# A minibinder against temperature shock-inducible protein 1

The binder covered a largely hydrophobic surface of temperature shock-inducible protein 1 from Naumovozyma dairenensis, formed by helices and a connecting loop that carries charged side chains. Every structure and outcome described here reflects a prediction model's reading of the interface, and none was measured at the bench.

Target sequence: MNAKIVTLLAATLASASAVSAEESPSTSDLMELNILLNDVSSNLKDYLTLAITPGSVFSKDNMPAGLIDLGVALANATDDSYTSLYKNVDFKAVDTLVTKLPWYSSRIEPTLSSILSLLES

Starting binder, 81 residues: DEEIDEKIDELEKELEELLEKLDKVDEAIEELEEEAEKDGGEDAEEILEIAKKLRRKIINKIIFLIFLFIVLRPSSKEKKQ

This is the structural model for those sequences.
Amino acid sequence: MNAKIVTLLAATLASASAVSAEESPSTSDLMELNILLNDVSSNLKDYLTLAITPGSVFSKDNMPAGLIDLGVALANATDDSYTSLYKNVDFKAVDTLVTKLPWYSSRIEPTLSSILSLLES
Amino acid sequence: DEEIDEKIDELEKELEELLEKLDKVDEAIEELEEEAEKDGGEDAEEILEIAKKLRRKIINKIIFLIFLFIVLRPSSKEKKQ
């Protein structure tokens, strides 16, 4: 089912509207971030395993600026107000984190490719 | 220091307990979804909605604790202060 893809696309478009154009991240950056956040929420044990592994990509040393604050806000979210924090995120660091995840090629990159295809259509 | 290590151990235990609760809630939701598809499943649908809200709260707590764990853990490059 493509419900997850549609949901991620909708969240990306909503995020772009919420942060507006003045200093906003690109749609591609927001999409990658939303995919990461959804993957964390859907695969908590995988990310806990990384968090407890010293030197892993999902560790304090590699944590993108602003991502922890965003993740905490997401964890407490009852609406979409956490998307206002997207502008504080270091998206180059997010790209580095995402591409180094053990499941990047199996879960993350396919999702990103699918959403990019929808945006181009 | 030792106090931070104790907090980390407490977080790991709490995370394990919450993950077990999440597994049990997921099992209950699966059963409720099957019951909701049967005739007269309106009661199961109401309970299912409650269970999904509980599931979301547990997930949010786990996410919060995972990030707290990451913040509290000393980095391999942790400077002495």
């Amino acid at each position: 089912m493509n419900a997850k893809i549609v949901t991620l696309l909708a969240a990306t478009l909503a995020s772009a509207s919420a942060v507006s154009a003045e200093e906003s991240p690109s749609t591609s950056d927001l999409m990658e971030l939303n995919i990461l956040l959804n993957d964390v929420s859907s695969n908590l044990k995988d990310y806990l395993t990384l968090a407890i592994t010293p030197g892993s990509v999902f560790s304090k040393d590699n944590m993108p600026a602003g991502l922890i604050d965003l993740g905490v806000a997401l964890a407490n979210a009852t609406d979409d107000s956490y998307t206002s924090l997207y502008k504080n995120v270091d998206f180059k660091a997010v790209d580095t984190l995402v591409t180094k995840l053990p499941w990047y090629s199996s879960r993350i990159e396919p999702t990103l490719s699918s959403i990019l295809s929808l945006l181009e259509s | 220091d030792e106090e931070i290590d104790e907090k980390i151990d407490e977080l790991e235990k709490e995370l394990e307990e919450l993950l077990e609760k999440l597994d049990k809630v997921d099992e209950a939701i699966e059963e409720l979804e099957e019951e909701a598809e049967k005739d007269g499943g309106e009661d199961a649908e109401e309970i299912l909605e409650i269970a999904k809200k509980l599931r979301r709260k547990i997930i949010n707590k786990i996410i919060f604790l995972i990030f707290l764990f990451i913040v509290l853990r000393p980095s391999s490059k942790e400077k002495k202060q």

Helix 2 of the binder initially supplied most of the contacts, laying Ile62, Ile63, Ile66, Phe67 and Ile70 across the target, while helix 1 reached target Lys45 and Leu48. Each variant was made from the running best, at first the starting design, and compared with it.

## The central face of helix 2

Variant L22F + I62P + I66W behaved as a weaker binder in the prediction. Binder Leu22 and Ile62 had lain near target Leu44, and Ile66 against target Leu48, but the variant could not be placed with confidence. Proline lacks the backbone NH that a helix needs and may have distorted helix 2, although the larger aromatic side chains could also have crowded the interface.

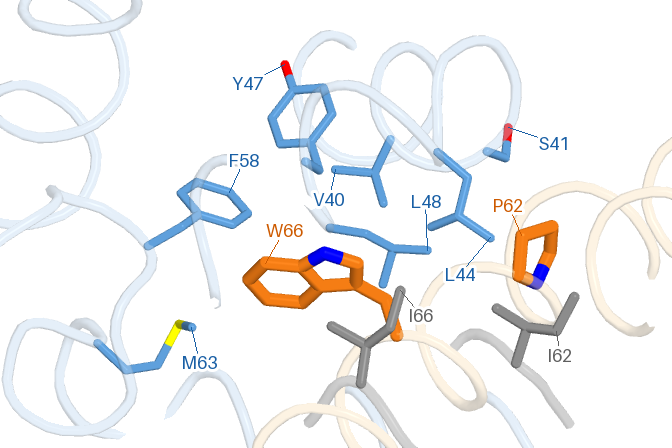
I66W and I62P near target Leu44, Tyr47 and Leu48, with old side chains in gray, new ones in orange and target residues in blue. Here and below, any dashes link polar atoms that lie close in one sampled model; a bond that most other predictions lack is treated as absent in the text.

The modelled interface after I62V + I66A + F67A + F69Y was plausibly less stable, and no reliable pose emerged. Binder Phe67 had touched target Phe58, Ile68, Gly71 and Val72. Cutting both it and Ile66 down to alanine probably removed too much hydrophobic surface.

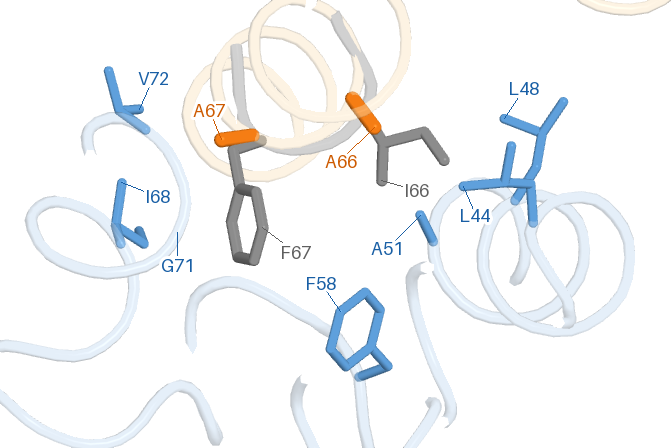
F67A and I66A, overlaid on the earlier design's pose, with target Leu48, Phe58 and Ile68.

## The end of helix 2 and the target loop

The predicted affinity of the I70A + R73F + S75D variant increased, making it the running best. Binder Ala70 still met target Ala51 and Phe58, lost the isoleucine's contact with target Met63, and formed a backbone hydrogen bond with target Lys60. Binder Phe73 stayed against target Ile52 without the arginine's hydrogen bonds, and binder Asp75 lost the serine's bond to target Asp61.

The pose shifted too. Helix 1 let go of target Lys45, while helix 2 reached target Val40 and Leu74. The smaller residue at position 70 may have let the helix settle differently, but no substitution was tested alone.

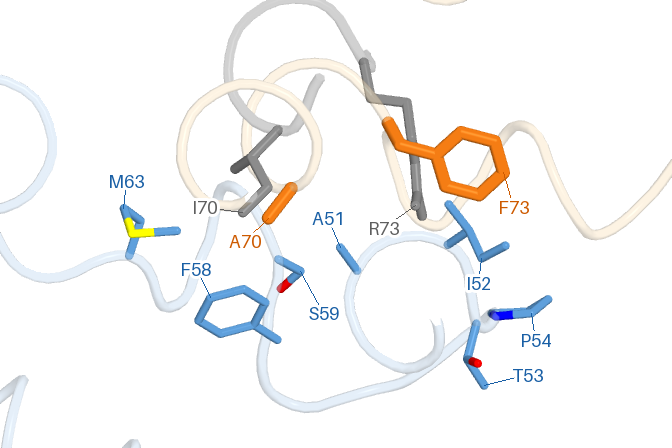
I70A and R73F beside target Ala51, Ile52 and Phe58.

For R56E + F67W + E78L, the computed consequence for complex formation was a large loss. Binder Phe67 had sat in a pocket of target Leu37, Phe58, Leu67 and Gly71, binder Glu78 had touched target Pro54, and binder Arg56 had no steady partner. The variant found no dependable placement, perhaps because tryptophan was too bulky for that pocket.

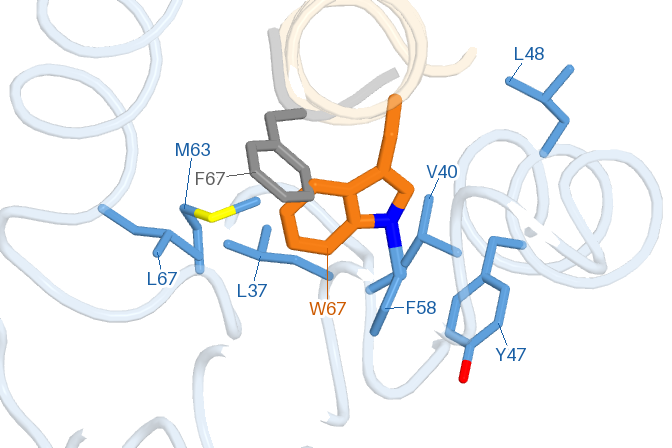
F67W among target Leu37, Val40, Phe58 and Leu67.

## Helix 1 and the hydrophobic middle

Per the model, binding after L19F + K53R + F64Y moved upward, and all three substitutions were carried forward. Binder Phe19 reached target Leu44, Lys45 and Leu48, whereas the leucine had made no lasting contact since the pose shifted. Binder Tyr64 covered target Gly71, Val72 and Ala75 as phenylalanine had, and position 53 stayed off the target. Renewed contact from helix 1 was the visible change, though not a proven cause.

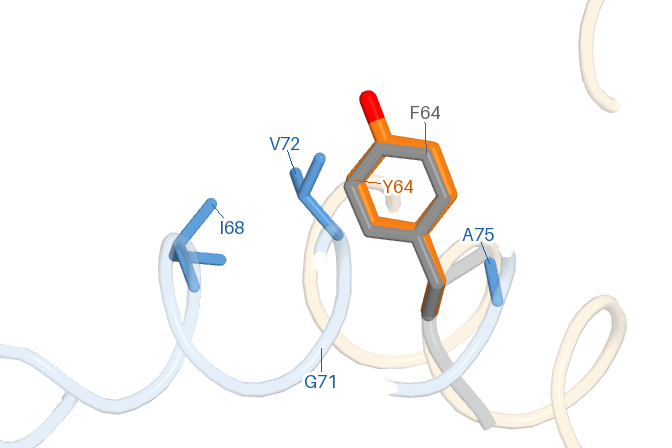
F64Y next to target Gly71, Val72 and Ala75.

Predicted binding after F19Y + F67W + S76Y was far worse than that of the running best, and the pose became uncertain. Binder Ser76 had been free of the target, whereas Phe19 and Phe67 had both occupied hydrophobic sites. A second steep loss involving Trp67 supported the idea of an overfilled pocket, although a hydroxyl at position 19 might also have been unwelcome.

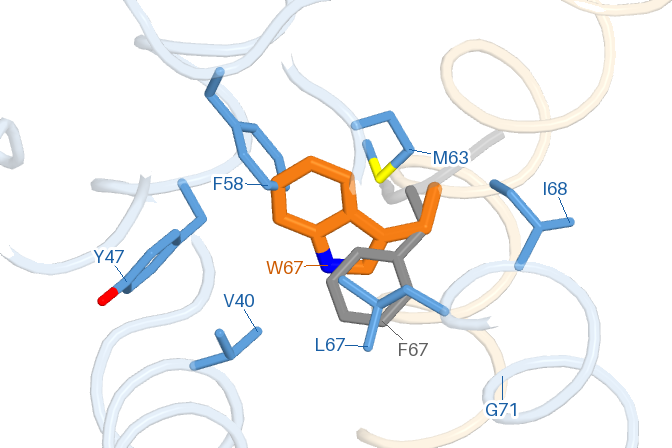
F67W, superimposed on the earlier design's pose, with target Val40, Phe58 and Leu67.

Variant I63M + P74S was predicted to be an improved binder and became the running best. Binder Met63 touched target Leu37 and Val40, where isoleucine had touched Val40 and Ser41, so the longer, flexible chain may have found a more hydrophobic seat. Binder Ser74 hydrogen-bonded to the backbone of target Lys60, which the proline had not engaged. Binder Phe67 also gained target Met63 and Ile68, while binder Ala70 lost its backbone bond.

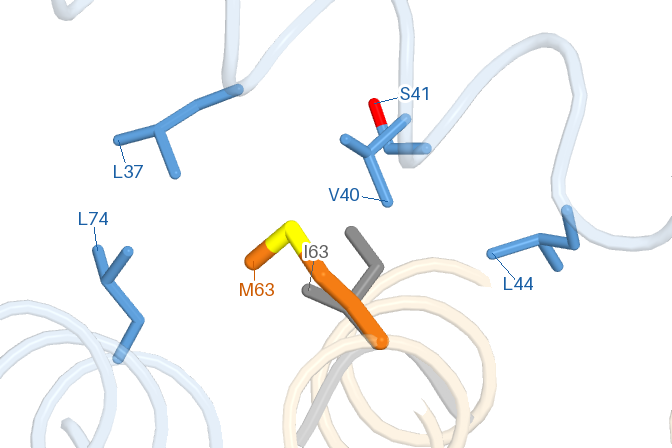
I63M alongside target Leu37, Val40 and Ser41.

After F67L + A70L, the computed interface was plausibly much less stable, with no trustworthy arrangement of the chains. Binder Phe67 had spanned the pocket from target Leu37 to Ile68, and binder Ala70 had fitted against target Ala51 and Phe58. Leucine may have lacked the reach for the first site or restored unhelpful bulk at the second.

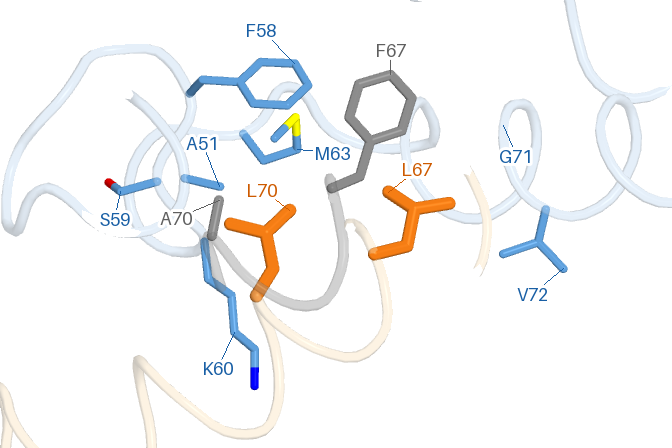
F67L and A70L near target Ala51, Phe58 and Met63.

## The flanks of the hydrophobic patch

The expected affinity of the L22I + K61D + I62L variant decreased sharply. Binder Leu62 kept the contact with target Leu44. Binder positions 22 and 61 lost their faint contacts with target Leu44 and Ala75, respectively, and binder Tyr64 slipped off target Gly71. Aspartate is a poor helix former, but these modest contact changes did not explain so large a drop.

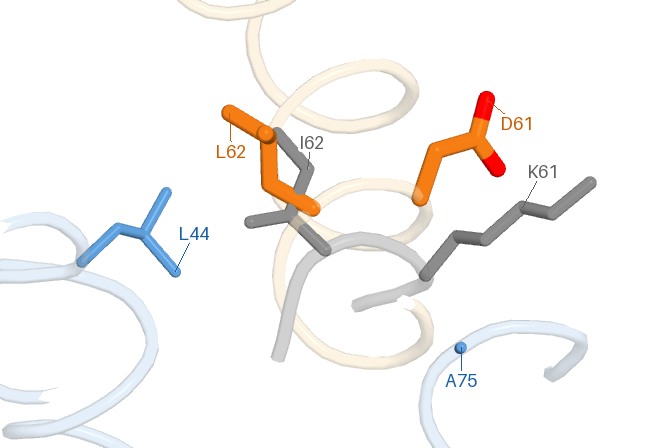
I62L and K61D with target Leu44 and Ala75.

F19I + Y64N + L68Y brought a large predicted loss in complex formation and left the binder's position unresolved. Binder Phe19 had rested on target Leu44 and Lys45, and binder Leu68 had only grazed target Ile68. The ring of binder Tyr64 had covered target Gly71, Val72 and Ala75, a shallow nonpolar patch that a short, polar asparagine would probably cover poorly.

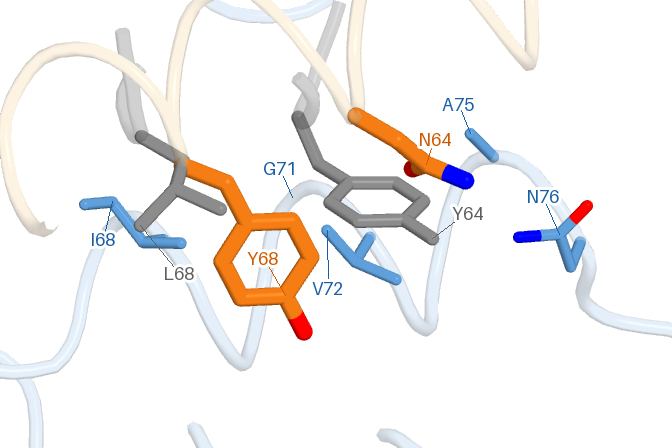
Y64N and L68Y facing target Ile68, Gly71, Val72 and Ala75.

With Y64Q + F67I + A70G + E78N, modelled binding moved far downward, and no credible pose remained. The variant removed an unfavorable pairing of binder Glu78 with target Asp61, but it also took away the rings at positions 64 and 67 and the methyl group at 70. Lost packing and a helix loosened by glycine could each have contributed.

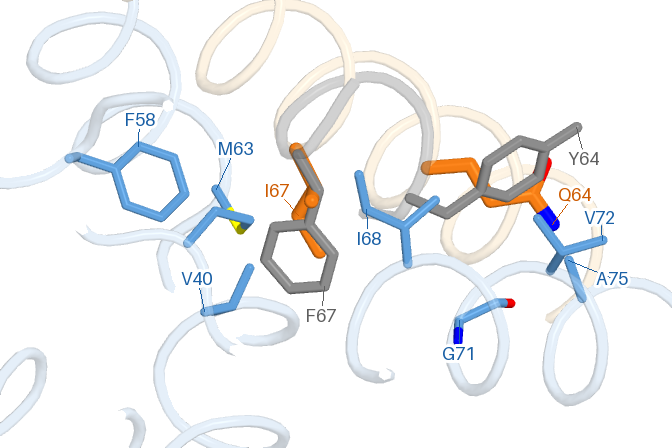
F67I and Y64Q, laid over the earlier design's pose, with target Phe58, Ile68 and Val72.

## The central pocket and its rim

Binding after E45K + R55Q + F67M + D75E was computed to be better than that of the running best, which this variant replaced. Binder Met67 retained target Val40, Met63, Leu67 and Ile68, though not Leu37 or Phe58. The pocket therefore did not seem to require a ring, and a long, unbranched chain could plausibly adapt to it.

Binder Glu75 touched target Lys60 without the salt bridge that Asp75 had developed, and binder Glu78 formed one instead. Positions 45 and 55 stayed clear of the target, and the credit could not be divided among the substitutions.

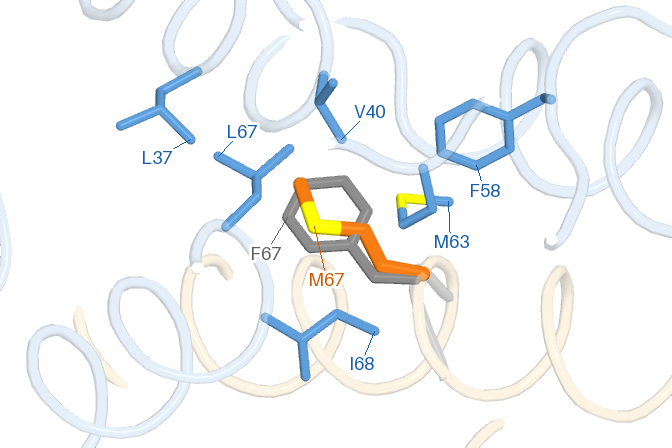
F67M surrounded by target Val40, Met63, Leu67 and Ile68.

Variant L15I + K61Q + K77L behaved as a stronger binder in the model and became the running best. Binder Leu77 met target Pro54, giving that nonpolar ring a hydrophobic partner where lysine had made no stable contact. Binder Ile15 and Gln61 only brushed the target, like their predecessors. Elsewhere, binder Lys57 gained a hydrogen bond to the backbone of target Ala75, and the salt bridge from binder Glu78 was lost.

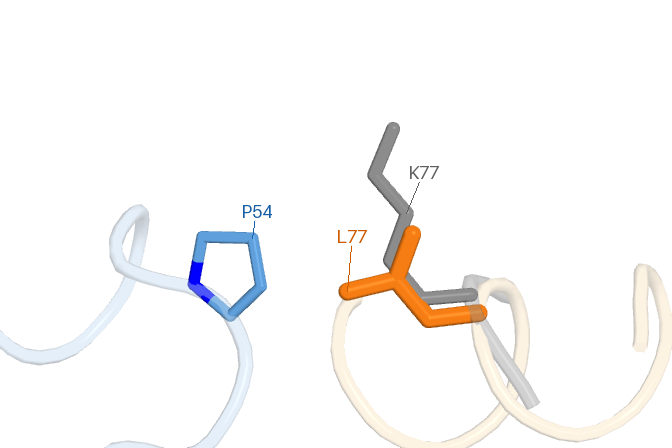
K77L beside target Pro54.

The predicted interface after E10G + E20G + K21I + F69Y was plausibly as stable as before, and the variant was not carried forward. The helix 1 positions involved had no steady target contacts, and binder Tyr69 lay against target Ala51 and Ile52 just as phenylalanine had. This tolerance suggested that F69Y had not driven the earlier loss in which it took part.

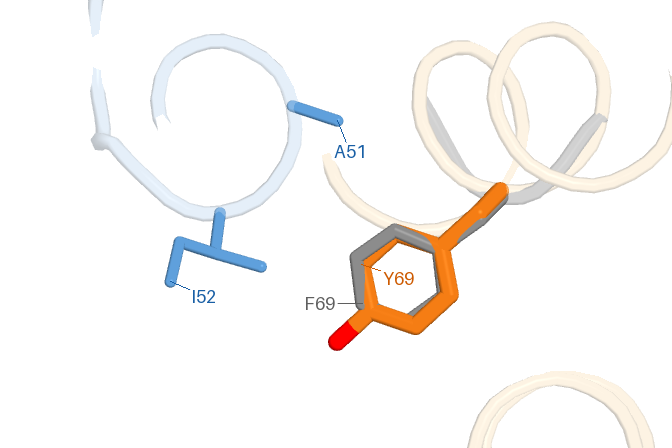
F69Y next to target Ala51 and Ile52.

The M63V + M67T + E75S variant's computed affinity decreased steeply, and it could not be positioned reliably. Both binder methionines had reached into the hydrophobic surface around target Val40, and binder Glu75 had by then formed a salt bridge with target Lys60. Short, branched valine and threonine probably left that surface underfilled, while serine offered no charge.

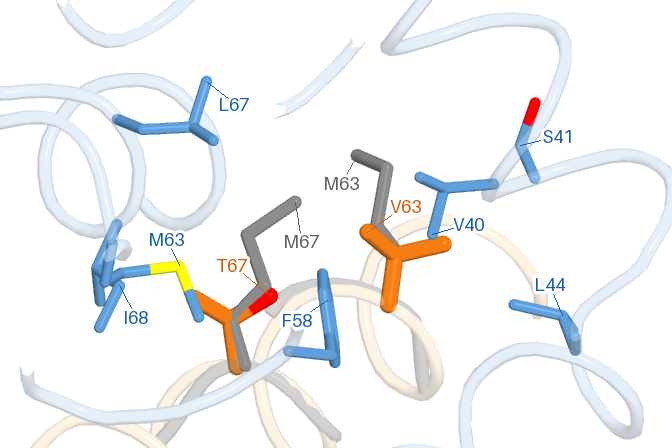
M67T and M63V, placed on the earlier design's pose, with target Val40, Phe58 and Leu67.

## The outer contacts

The modelled effect of N60R + F69I + E75K on complex formation was a large loss. Binder Arg60 kept target Leu74 but lost Ala75, which binder Lys57 and Tyr64 also released. Binder Ile69 only skimmed target Ala51 and Ile52, and binder Lys75 replaced the salt bridge to target Lys60 with a meeting of like charges. Any of these changes could have outweighed the contacts gained with target Leu44, Leu48 and Pro54.

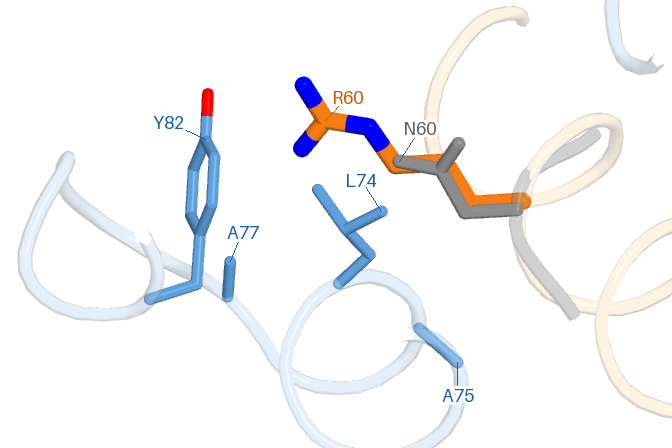
N60R near target Leu74 and Ala75.

Per the model, binding after F19L + I62A + F69L moved neither up nor down, so the running best was unchanged. Binder Leu19 and Ala62 both still touched target Leu44, although position 19 lost target Lys45. Binder Leu69 retained target Ala51 and Ile52. These sites apparently tolerated smaller nonpolar side chains, which cautioned against crediting Phe19 alone for the earlier gain.

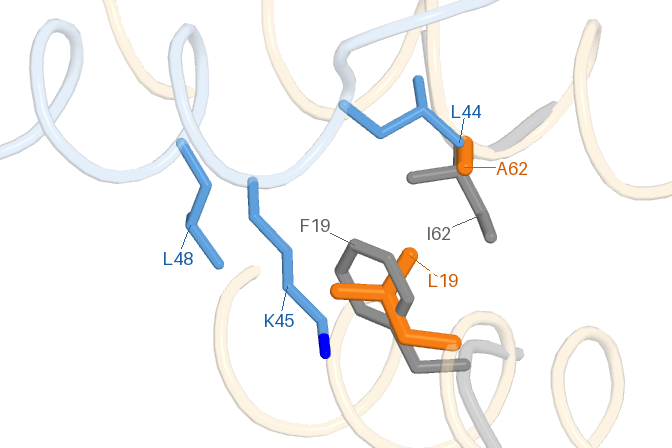
F19L and I62A with target Leu44, Lys45 and Leu48.

## The whole interface

The overall best was the design produced by L15I + K61Q + K77L. It had a confidently modelled interface and was predicted to bind far better than the starting design.

Final binder: DEEIDEKIDELEKEIEELFEKLDKVDEAIEELEEEAEKDGGEDAKEILEIAKRLQRKIINQIMYLIMLFAVLFSESLEKKQ

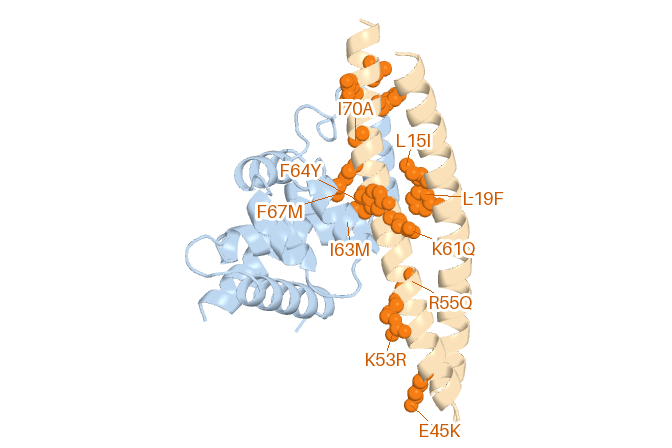
The whole final complex, with the target in pale blue, the binder in pale orange and side chains that differ from the start as orange spheres.

The predictions favored a continuous hydrophobic face on helix 2, with the caveat that substitutions were always tested in groups. At its center, binder position 67 suited methionine or phenylalanine in the pocket of target Val40, Phe58, Met63, Leu67 and Ile68. Nearby, the preferred binder residues were Met63 against target Leu37 and Val40, an aromatic ring at 64 over target Gly71, Val72 and Ala75, Ile66 against target Leu48, and a small Ala70 against target Ala51 and Phe58.

At the rim, the favored design paired binder Phe73 with target Ile52, binder Leu77 with target Pro54, and binder Asn60 with target Leu74 and Ala75. Target Lys60 received a backbone hydrogen bond from binder Ser74 and a salt bridge from binder Glu75. Binder positions 19, 62 and 69 allowed some variation in size.

The predictions argued against tryptophan or short or branched aliphatic side chains at position 67, polar amides at 64, proline or glycine within the contact face of helix 2, and a positive charge facing target Lys60.